Biochemist: The target is the head decoration protein from Actinomycetes, possibly a single domain of it.

Target sequence: MDLSLKTETFGQEDQTWLDSAHGTDAARSVTIDITKGFTAGTHWPAGHLPSGTKLGKVTASGKYGLYDDAATDGRQTLVGFTLTAQKIGTGDVIAPLFDHGRVNESKLPFTVDAAGKADVAGRIQFV

Starting binder: SDDNEVVTLDEFERRYPRYPTERRFFRDLFEQNGISPTEIDDPDLRENARLMYRDLKRIIDRLEQ

In silico complex, binder last:
Amino acid sequence: MDLSLKTETFGQEDQTWLDSAHGTDAARSVTIDITKGFTAGTHWPAGHLPSGTKLGKVTASGKYGLYDDAATDGRQTLVGFTLTAQKIGTGDVIAPLFDHGRVNESKLPFTVDAAGKADVAGRIQFV
Amino acid sequence: SDDNEVVTLDEFERRYPRYPTERRFFRDLFEQNGISPTEIDDPDLRENARLMYRDLKRIIDRLEQ
């Protein structure tokens, strides 16, 4: 077992959650409403949302917020992950949504539950 | 390669011609905000543009080898 590689991977939080290039060239532009499900100290303690942030669609606005299985505004259904990190300011944020491909779930910045994995079954493979 | 390099949209398009979706997304970010990267006054918007360029470059460099 290569412990030095694990240490280096643990210290570099970027796009390691992507297991293949499949789907990255088909990402689509979405608008994130930073008021929907996010907590600044948890989700952007350094002022940016990490690549691989789990998203759900807010039905009423068509914007996206943090996937939360307990939500009732549409975010209870996982749609995919942000392909890139985003700087957080005072308003909406544009992000590329990754919604097809292969994801290394142990490398995601935020844990996805079984309900979330079921929401994307057939288009995202978790490894 | 230098992952901290500040690269224009034109330079990105020359280096990675195979990724038109990523180029279109990066261009749309600037067009939605109405400013070239060198003319963005809002430091948060400028940093967001830099992060998107950085991460798209990292994805391409790591997964398309």

Structural biologist: All the structures here are predicted, and every binding outcome is computed from them rather than measured.

Biochemist: What happens with D55F and E64S, in the binder's third helix?

Structural biologist: The variant ranks about level with the start, so neither change is kept. Asp55 hydrogen-bonds to the target's Gln15 and Ala85 backbone. Phenylalanine's ring cannot, and instead lies against target Leu83, Thr84 and Pro96 as the binder repositions. New nonpolar contact may offset the lost bonds. Position 64 goes from grazing target Ala21 to making no lasting contact.

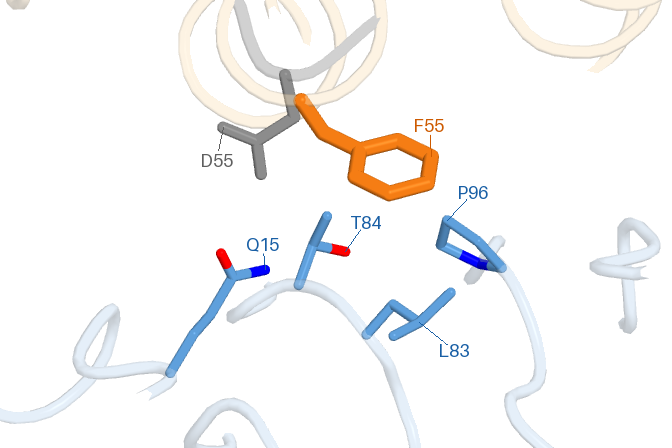
D55F near target Gln15, Leu83, Thr84 and Pro96, with the old binder laid onto the new pose, the old side chain gray, the new one orange and target residues blue. These views use one predicted model apiece and draw its polar contacts as dashes; some don't hold up in repeat predictions, and the text doesn't count them.

Biochemist: And E47P, in the same helix?

Structural biologist: It ranks far lower and is dropped. Glu47 rests against the target's Lys87, but with proline the binder cannot be placed reliably. Proline lacks the backbone NH that a helix uses for hydrogen bonding, so it may distort this stretch.

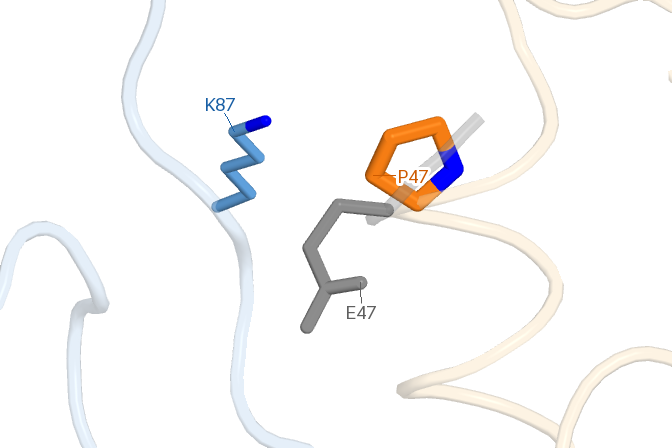
E47P beside target Lys87.

Biochemist: What about L29F, in the second helix, with I35L, in a loop?

Structural biologist: That is a far better predicted binder, and it becomes the best design so far. Phe29 touches the target's Ile94, as leucine did, while position 35 has no lasting target contact either way. The binder settles differently: its Asp28 gains a hydrogen bond to target Ser29, and its Asp55 now bonds to target Gln15 through the binder's backbone. The new seating may explain the gain, but neither change can be credited alone.

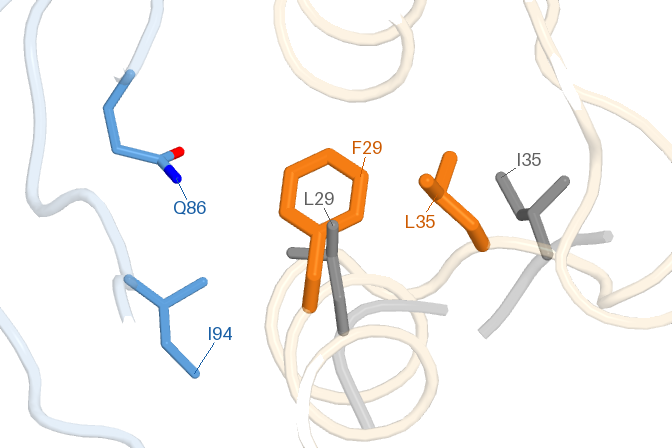
L29F and I35L, with target Gln86 and Ile94.

Biochemist: How do F25W and F29Y fare on that new design?

Structural biologist: They bring a large predicted loss and are discarded. In the second helix, Phe25 sits against the target's Ala27, Arg28 and Pro96. Tryptophan trades Arg28 for Leu83, and Tyr29 only brushes target Ile94. The binder's Asp55 also loses its backbone bond to target Gln15. The larger rings may disturb the fit, though either could be responsible.

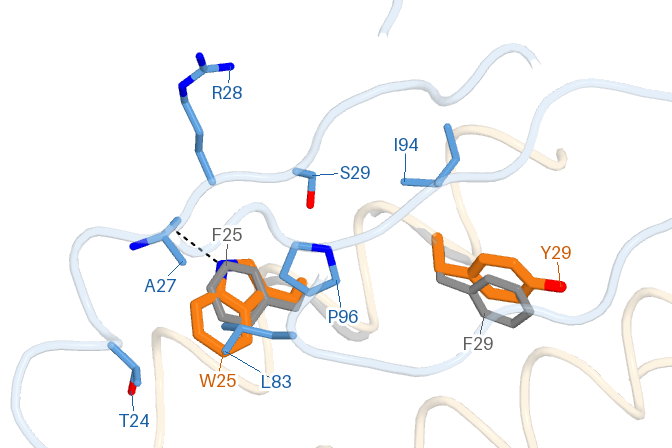
F25W and F29Y near target Ala27, Arg28, Leu83, Ile94 and Pro96.

Biochemist: What does D55N do?

Structural biologist: It ranks lower, so aspartate stays. Asparagine keeps the bonds to the target's Gln15 and Ala85 and adds one to Asp14. However, the binder's Arg54 loses its salt bridge to target Glu13, and its Arg58 loses a bond to that residue's backbone. Aspartate's charge may help position those arginines.

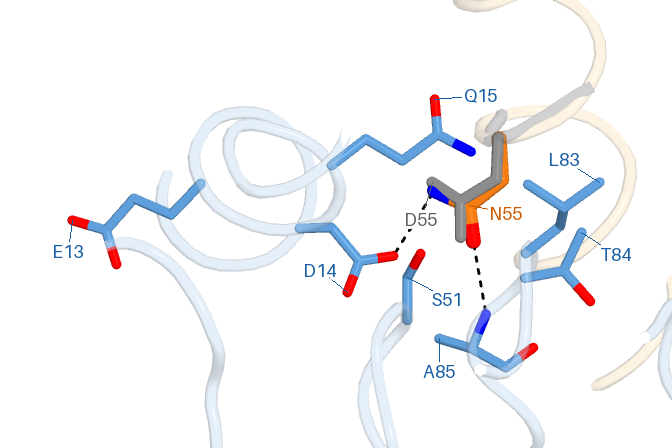
D55N among target Glu13, Asp14, Gln15, Thr84 and Ala85.

Biochemist: And D44E together with I59E, both in the third helix?

Structural biologist: This is a much poorer predicted binder, and it is set aside. Asp44 touches the target's Lys87, and Ile59 nestles among target Gln15, Thr24 and Leu83, but the variant has no dependable placement. I suspect the cost of putting a charge where isoleucine fits, although the two changes are not separated.

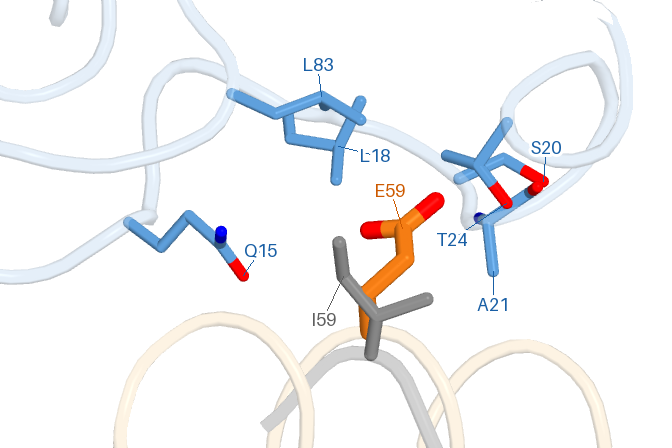
I59E near target Gln15, Leu18, Thr24 and Leu83, with the variant laid onto the earlier design's pose.

Biochemist: What comes of F29M and E47D?

Structural biologist: The ranking hardly moves, and the best design so far stands. Methionine maintains the contact with the target's Ile94, and the shorter Asp47 forms a salt bridge with target Lys87. Meanwhile, the binder's Asn48 and Leu51 lose touch with target Gln86, so the gains and losses may cancel.

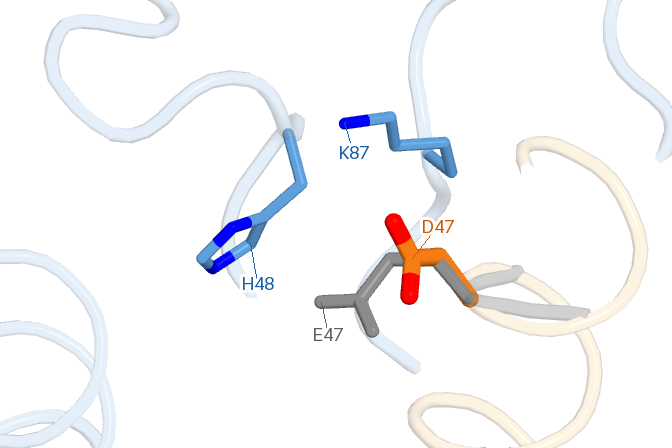
E47D with target His48 and Lys87.

Biochemist: How about Q32H, in the second helix, and L56F, in the third?

Structural biologist: They rank about the same and are not kept. Histidine meets the target's Ile94 as glutamine did. Phe56 retains leucine's contact with target Thr84 and also reaches Pro96, but the binder's Asp55 loses its backbone bond to target Gln15. There seems to be room for a ring, with no net benefit from this pair.

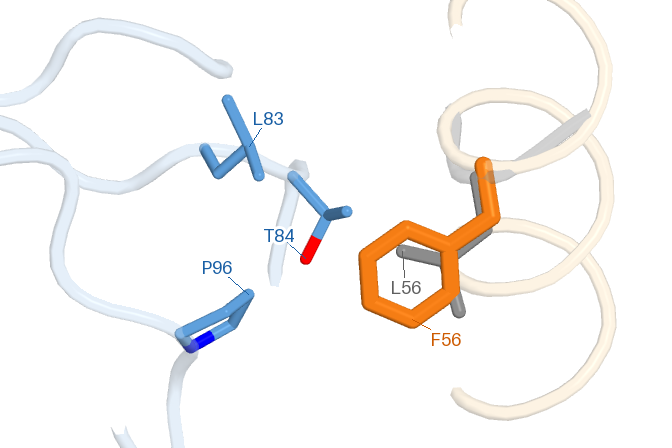
L56F near target Leu83, Thr84 and Pro96.

Biochemist: What does F25L do?

Structural biologist: It gives a predicted gain and is carried forward as the best design so far. Leucine touches the same target residues as phenylalanine: Ala27, Arg28 and Pro96. Elsewhere, the binder's Arg58 loses contact with target Gln15. These contacts do not explain the improvement, though a smaller, branched nonpolar side chain may fit more comfortably.

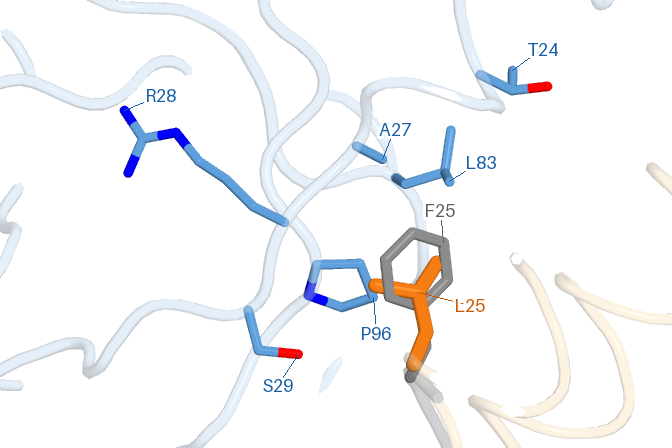
F25L near target Ala27, Arg28 and Pro96.

Biochemist: From there, what about L25Y with F29W?

Structural biologist: The variant ranks far lower and is dropped. Tyr25 hydrogen-bonds to the backbone of the target's Thr24 and Ala27. Trp29 bonds to target Gln86 and leans on Ile94, which Phe29 only skims in the best design so far. But the binder's Arg24, Glu47 and Arg54 lose their polar links to target Ala27, His48 and Glu13, respectively. Making room for the rings may cost more than their new bonds return.

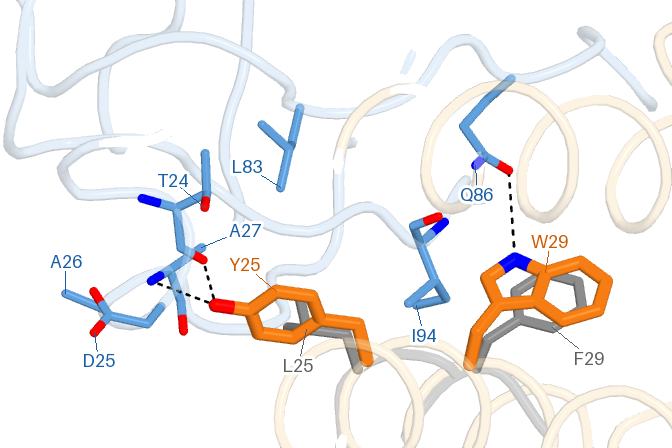
L25Y and F29W with target Thr24, Ala27, Leu83, Gln86 and Ile94.

Biochemist: And L25V with R62Y?

Structural biologist: That is a poorer predicted binder, so neither change stays. The shorter valine keeps only the target's Pro96, losing Ala27 and Arg28. Late in the third helix, Arg62 donates hydrogen bonds to the backbone of target Gln15 and Leu18. Tyrosine gives these up and touches target Phe10 and Ala21 instead. Either loss could account for the result.

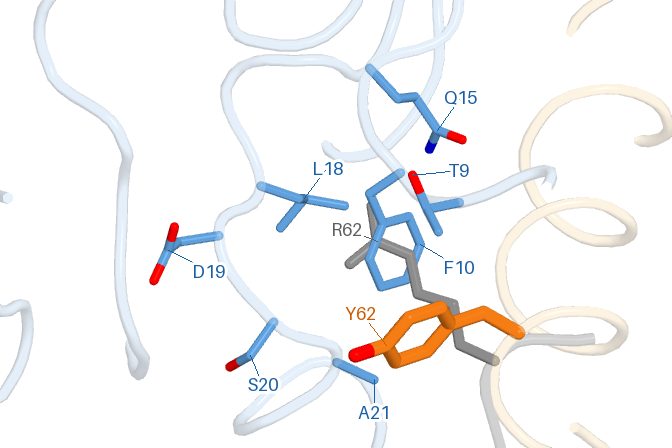
R62Y near target Phe10, Gln15, Leu18 and Ala21.

Biochemist: How does N48D do, in the third helix?

Structural biologist: It makes no real difference to the ranking and is not adopted. Like asparagine, aspartate lies against the target's Gln86 and Lys87 and bonds to the Lys87 backbone. The two are similar in shape and both accept hydrogen bonds, which may be what matters here.

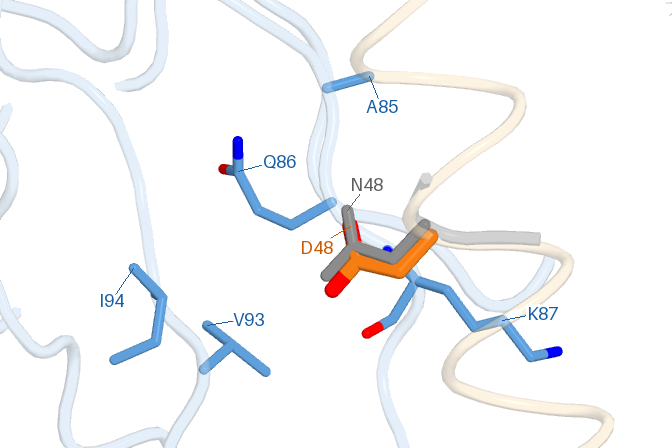
N48D beside target Gln86 and Lys87.

Biochemist: What about M52F and D55Q, along that helix?

Structural biologist: The predicted loss is large, and both are discarded. Phe52 adds the target's Thr84 to methionine's contact with Pro96. Gln55 still bonds to the target's Ala85 backbone but loses the bond to Gln15. Further along, the binder's Asp44, Glu47 and Asn48 each give up a target contact. The extra bulk may unsettle the helix against the target, though I cannot assign that to one change.

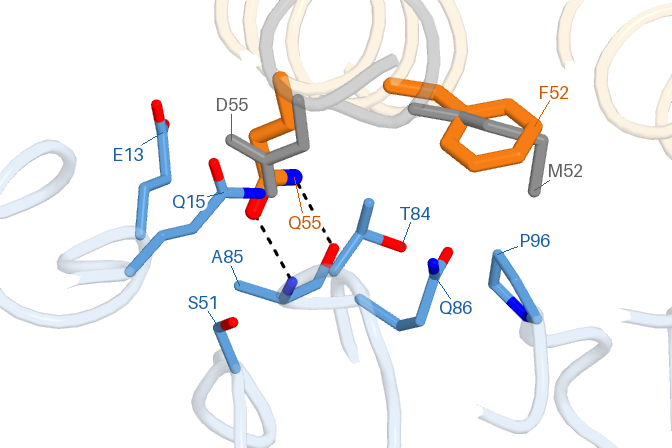
D55Q and M52F near target Glu13, Gln15, Thr84, Ala85 and Pro96.

Biochemist: And L25R with R58F?

Structural biologist: This variant ranks much lower and is set aside, with its position on the target left uncertain. Arginine puts a charge where leucine meets the target's Ala27, Arg28 and Pro96, so repulsion from Arg28 is plausible. Phenylalanine also cannot supply the side-chain hydrogen bond that the binder's Arg58 makes to the target's Glu13 backbone. Both could contribute.

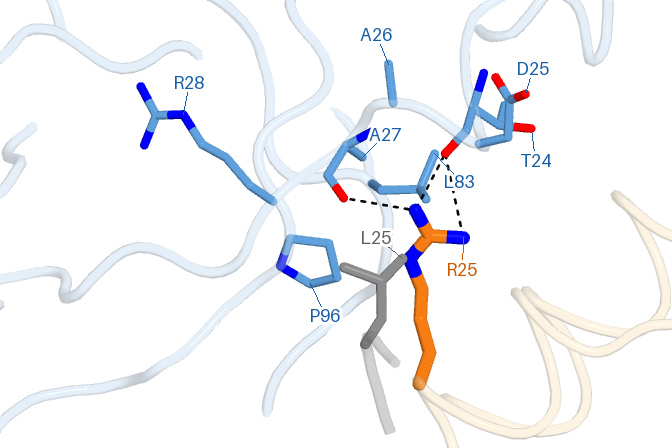
L25R near target Ala27, Arg28 and Pro96.

Biochemist: What does R58K do?

Structural biologist: It ranks about even, so arginine remains. Lysine gives up the bond to the target's Glu13 backbone and rests against Gln15 instead. That bond appears dispensable, at least when a long, positive side chain is retained.

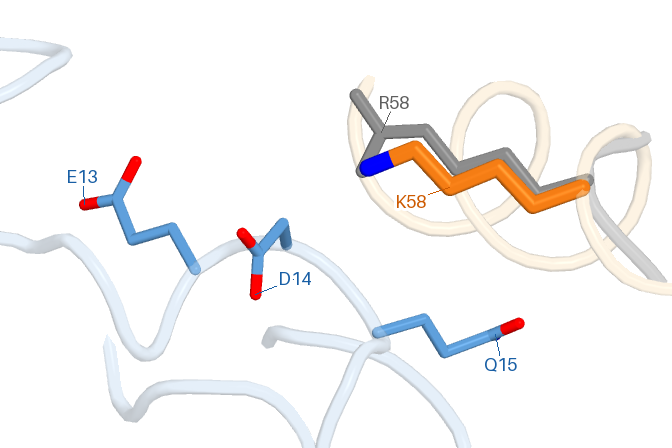
R58K with target Glu13, Asp14 and Gln15.

Biochemist: What about D55F by itself, on the best design so far?

Structural biologist: It is a far poorer predicted binder and is dropped. The ring touches the target's Gln15, Leu83 and Thr84, but the bonds to Gln15 and Ala85 vanish. The binder's Leu25 also loses target Pro96, and its Asp28 no longer bonds to target Ser29. The same change was neutral alongside E64S in the starting design, so its cost seems to depend on the surrounding sequence and how the binder sits.

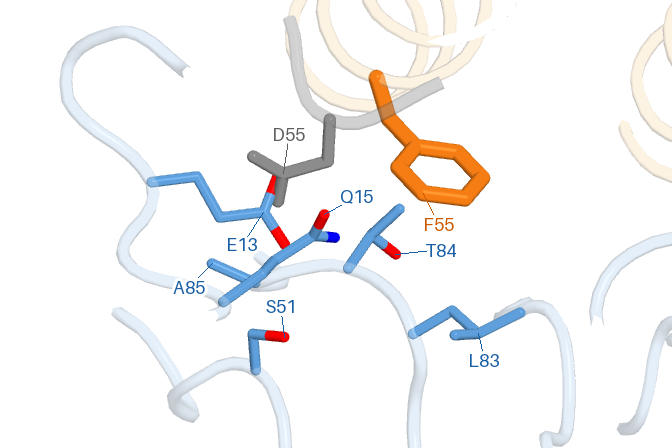
D55F among target Gln15, Leu83, Thr84 and Ala85.

Biochemist: How do D28N and D55H fare?

Structural biologist: They rank far lower and are not kept. In the second helix, Asn28 loses aspartate's bond to the target's Ser29 and makes no lasting contact. His55 touches target Leu83 and Thr84 without the bonds to Gln15 and Ala85. Both polar attachments disappear together, so their shares of the loss are unknown.

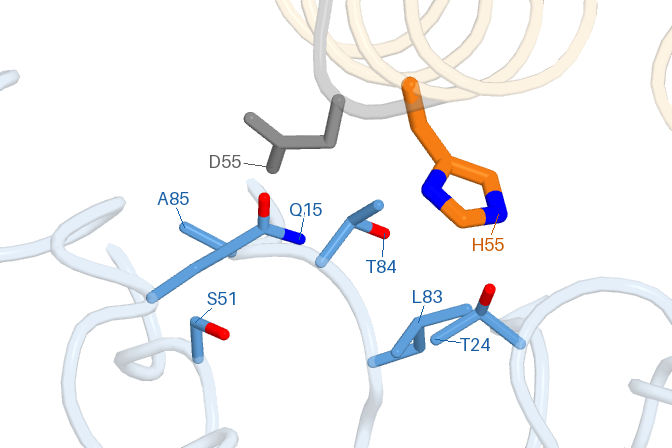
D55H near target Gln15, Leu83, Thr84 and Ala85.

Biochemist: And L51M, in the third helix?

Structural biologist: The ranking is essentially unchanged, and leucine stays. Methionine covers the same target residues, His48, Ala85, Gln86 and Lys87, as suits a nonpolar side chain of similar size. The binder's Glu47 and Arg54 lose their polar links to target His48 and Glu13 without evident cost.

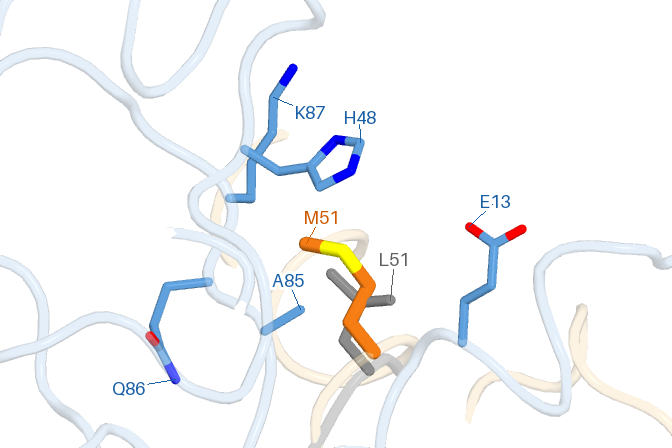
L51M with target His48, Ala85, Gln86 and Lys87.

Biochemist: Which design is best overall?

Structural biologist: The one carrying F25L, L29F and I35L. It ranks far higher than the start, and its interface is predicted with confidence.

Final sequence: SDDNEVVTLDEFERRYPRYPTERRLFRDFFEQNGLSPTEIDDPDLRENARLMYRDLKRIIDRLEQ

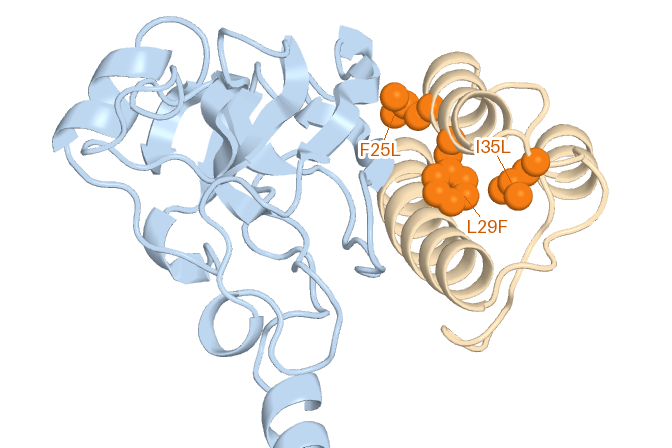
The whole final complex, with the target pale blue, the binder pale orange and side chains that differ from the start as orange spheres.

Biochemist: So what does this target want from a binder?

Structural biologist: The predictions favor two helices that combine moderate nonpolar side chains with well-placed hydrogen bonds. On the binder's second helix, they prefer leucine at 25, against target Ala27, Arg28 and Pro96. The best design also has Asp28 bonding to target Ser29, and Phe29 paired with Leu35, although those last two make little direct contact.

On the third helix, they favor aspartate at 55, by target Gln15 and Ala85, where even asparagine ranks lower. Asparagine or aspartate suits 48, at the target's Lys87 backbone, while leucine or methionine suits 51 and arginine or lysine suits 58. The binder's Ile59 and Arg62 seem worth retaining around target Gln15 and Leu18, though each is changed only in a pair.

The predictions argue against proline at 47 and, in the improved design, bulky replacements at 55. Less certainly, they disfavor larger rings at 25 and 29 together, and charges at 25 or 59. New contacts bring no predicted benefit in several variants that lose others, so each change is best judged across the whole interface.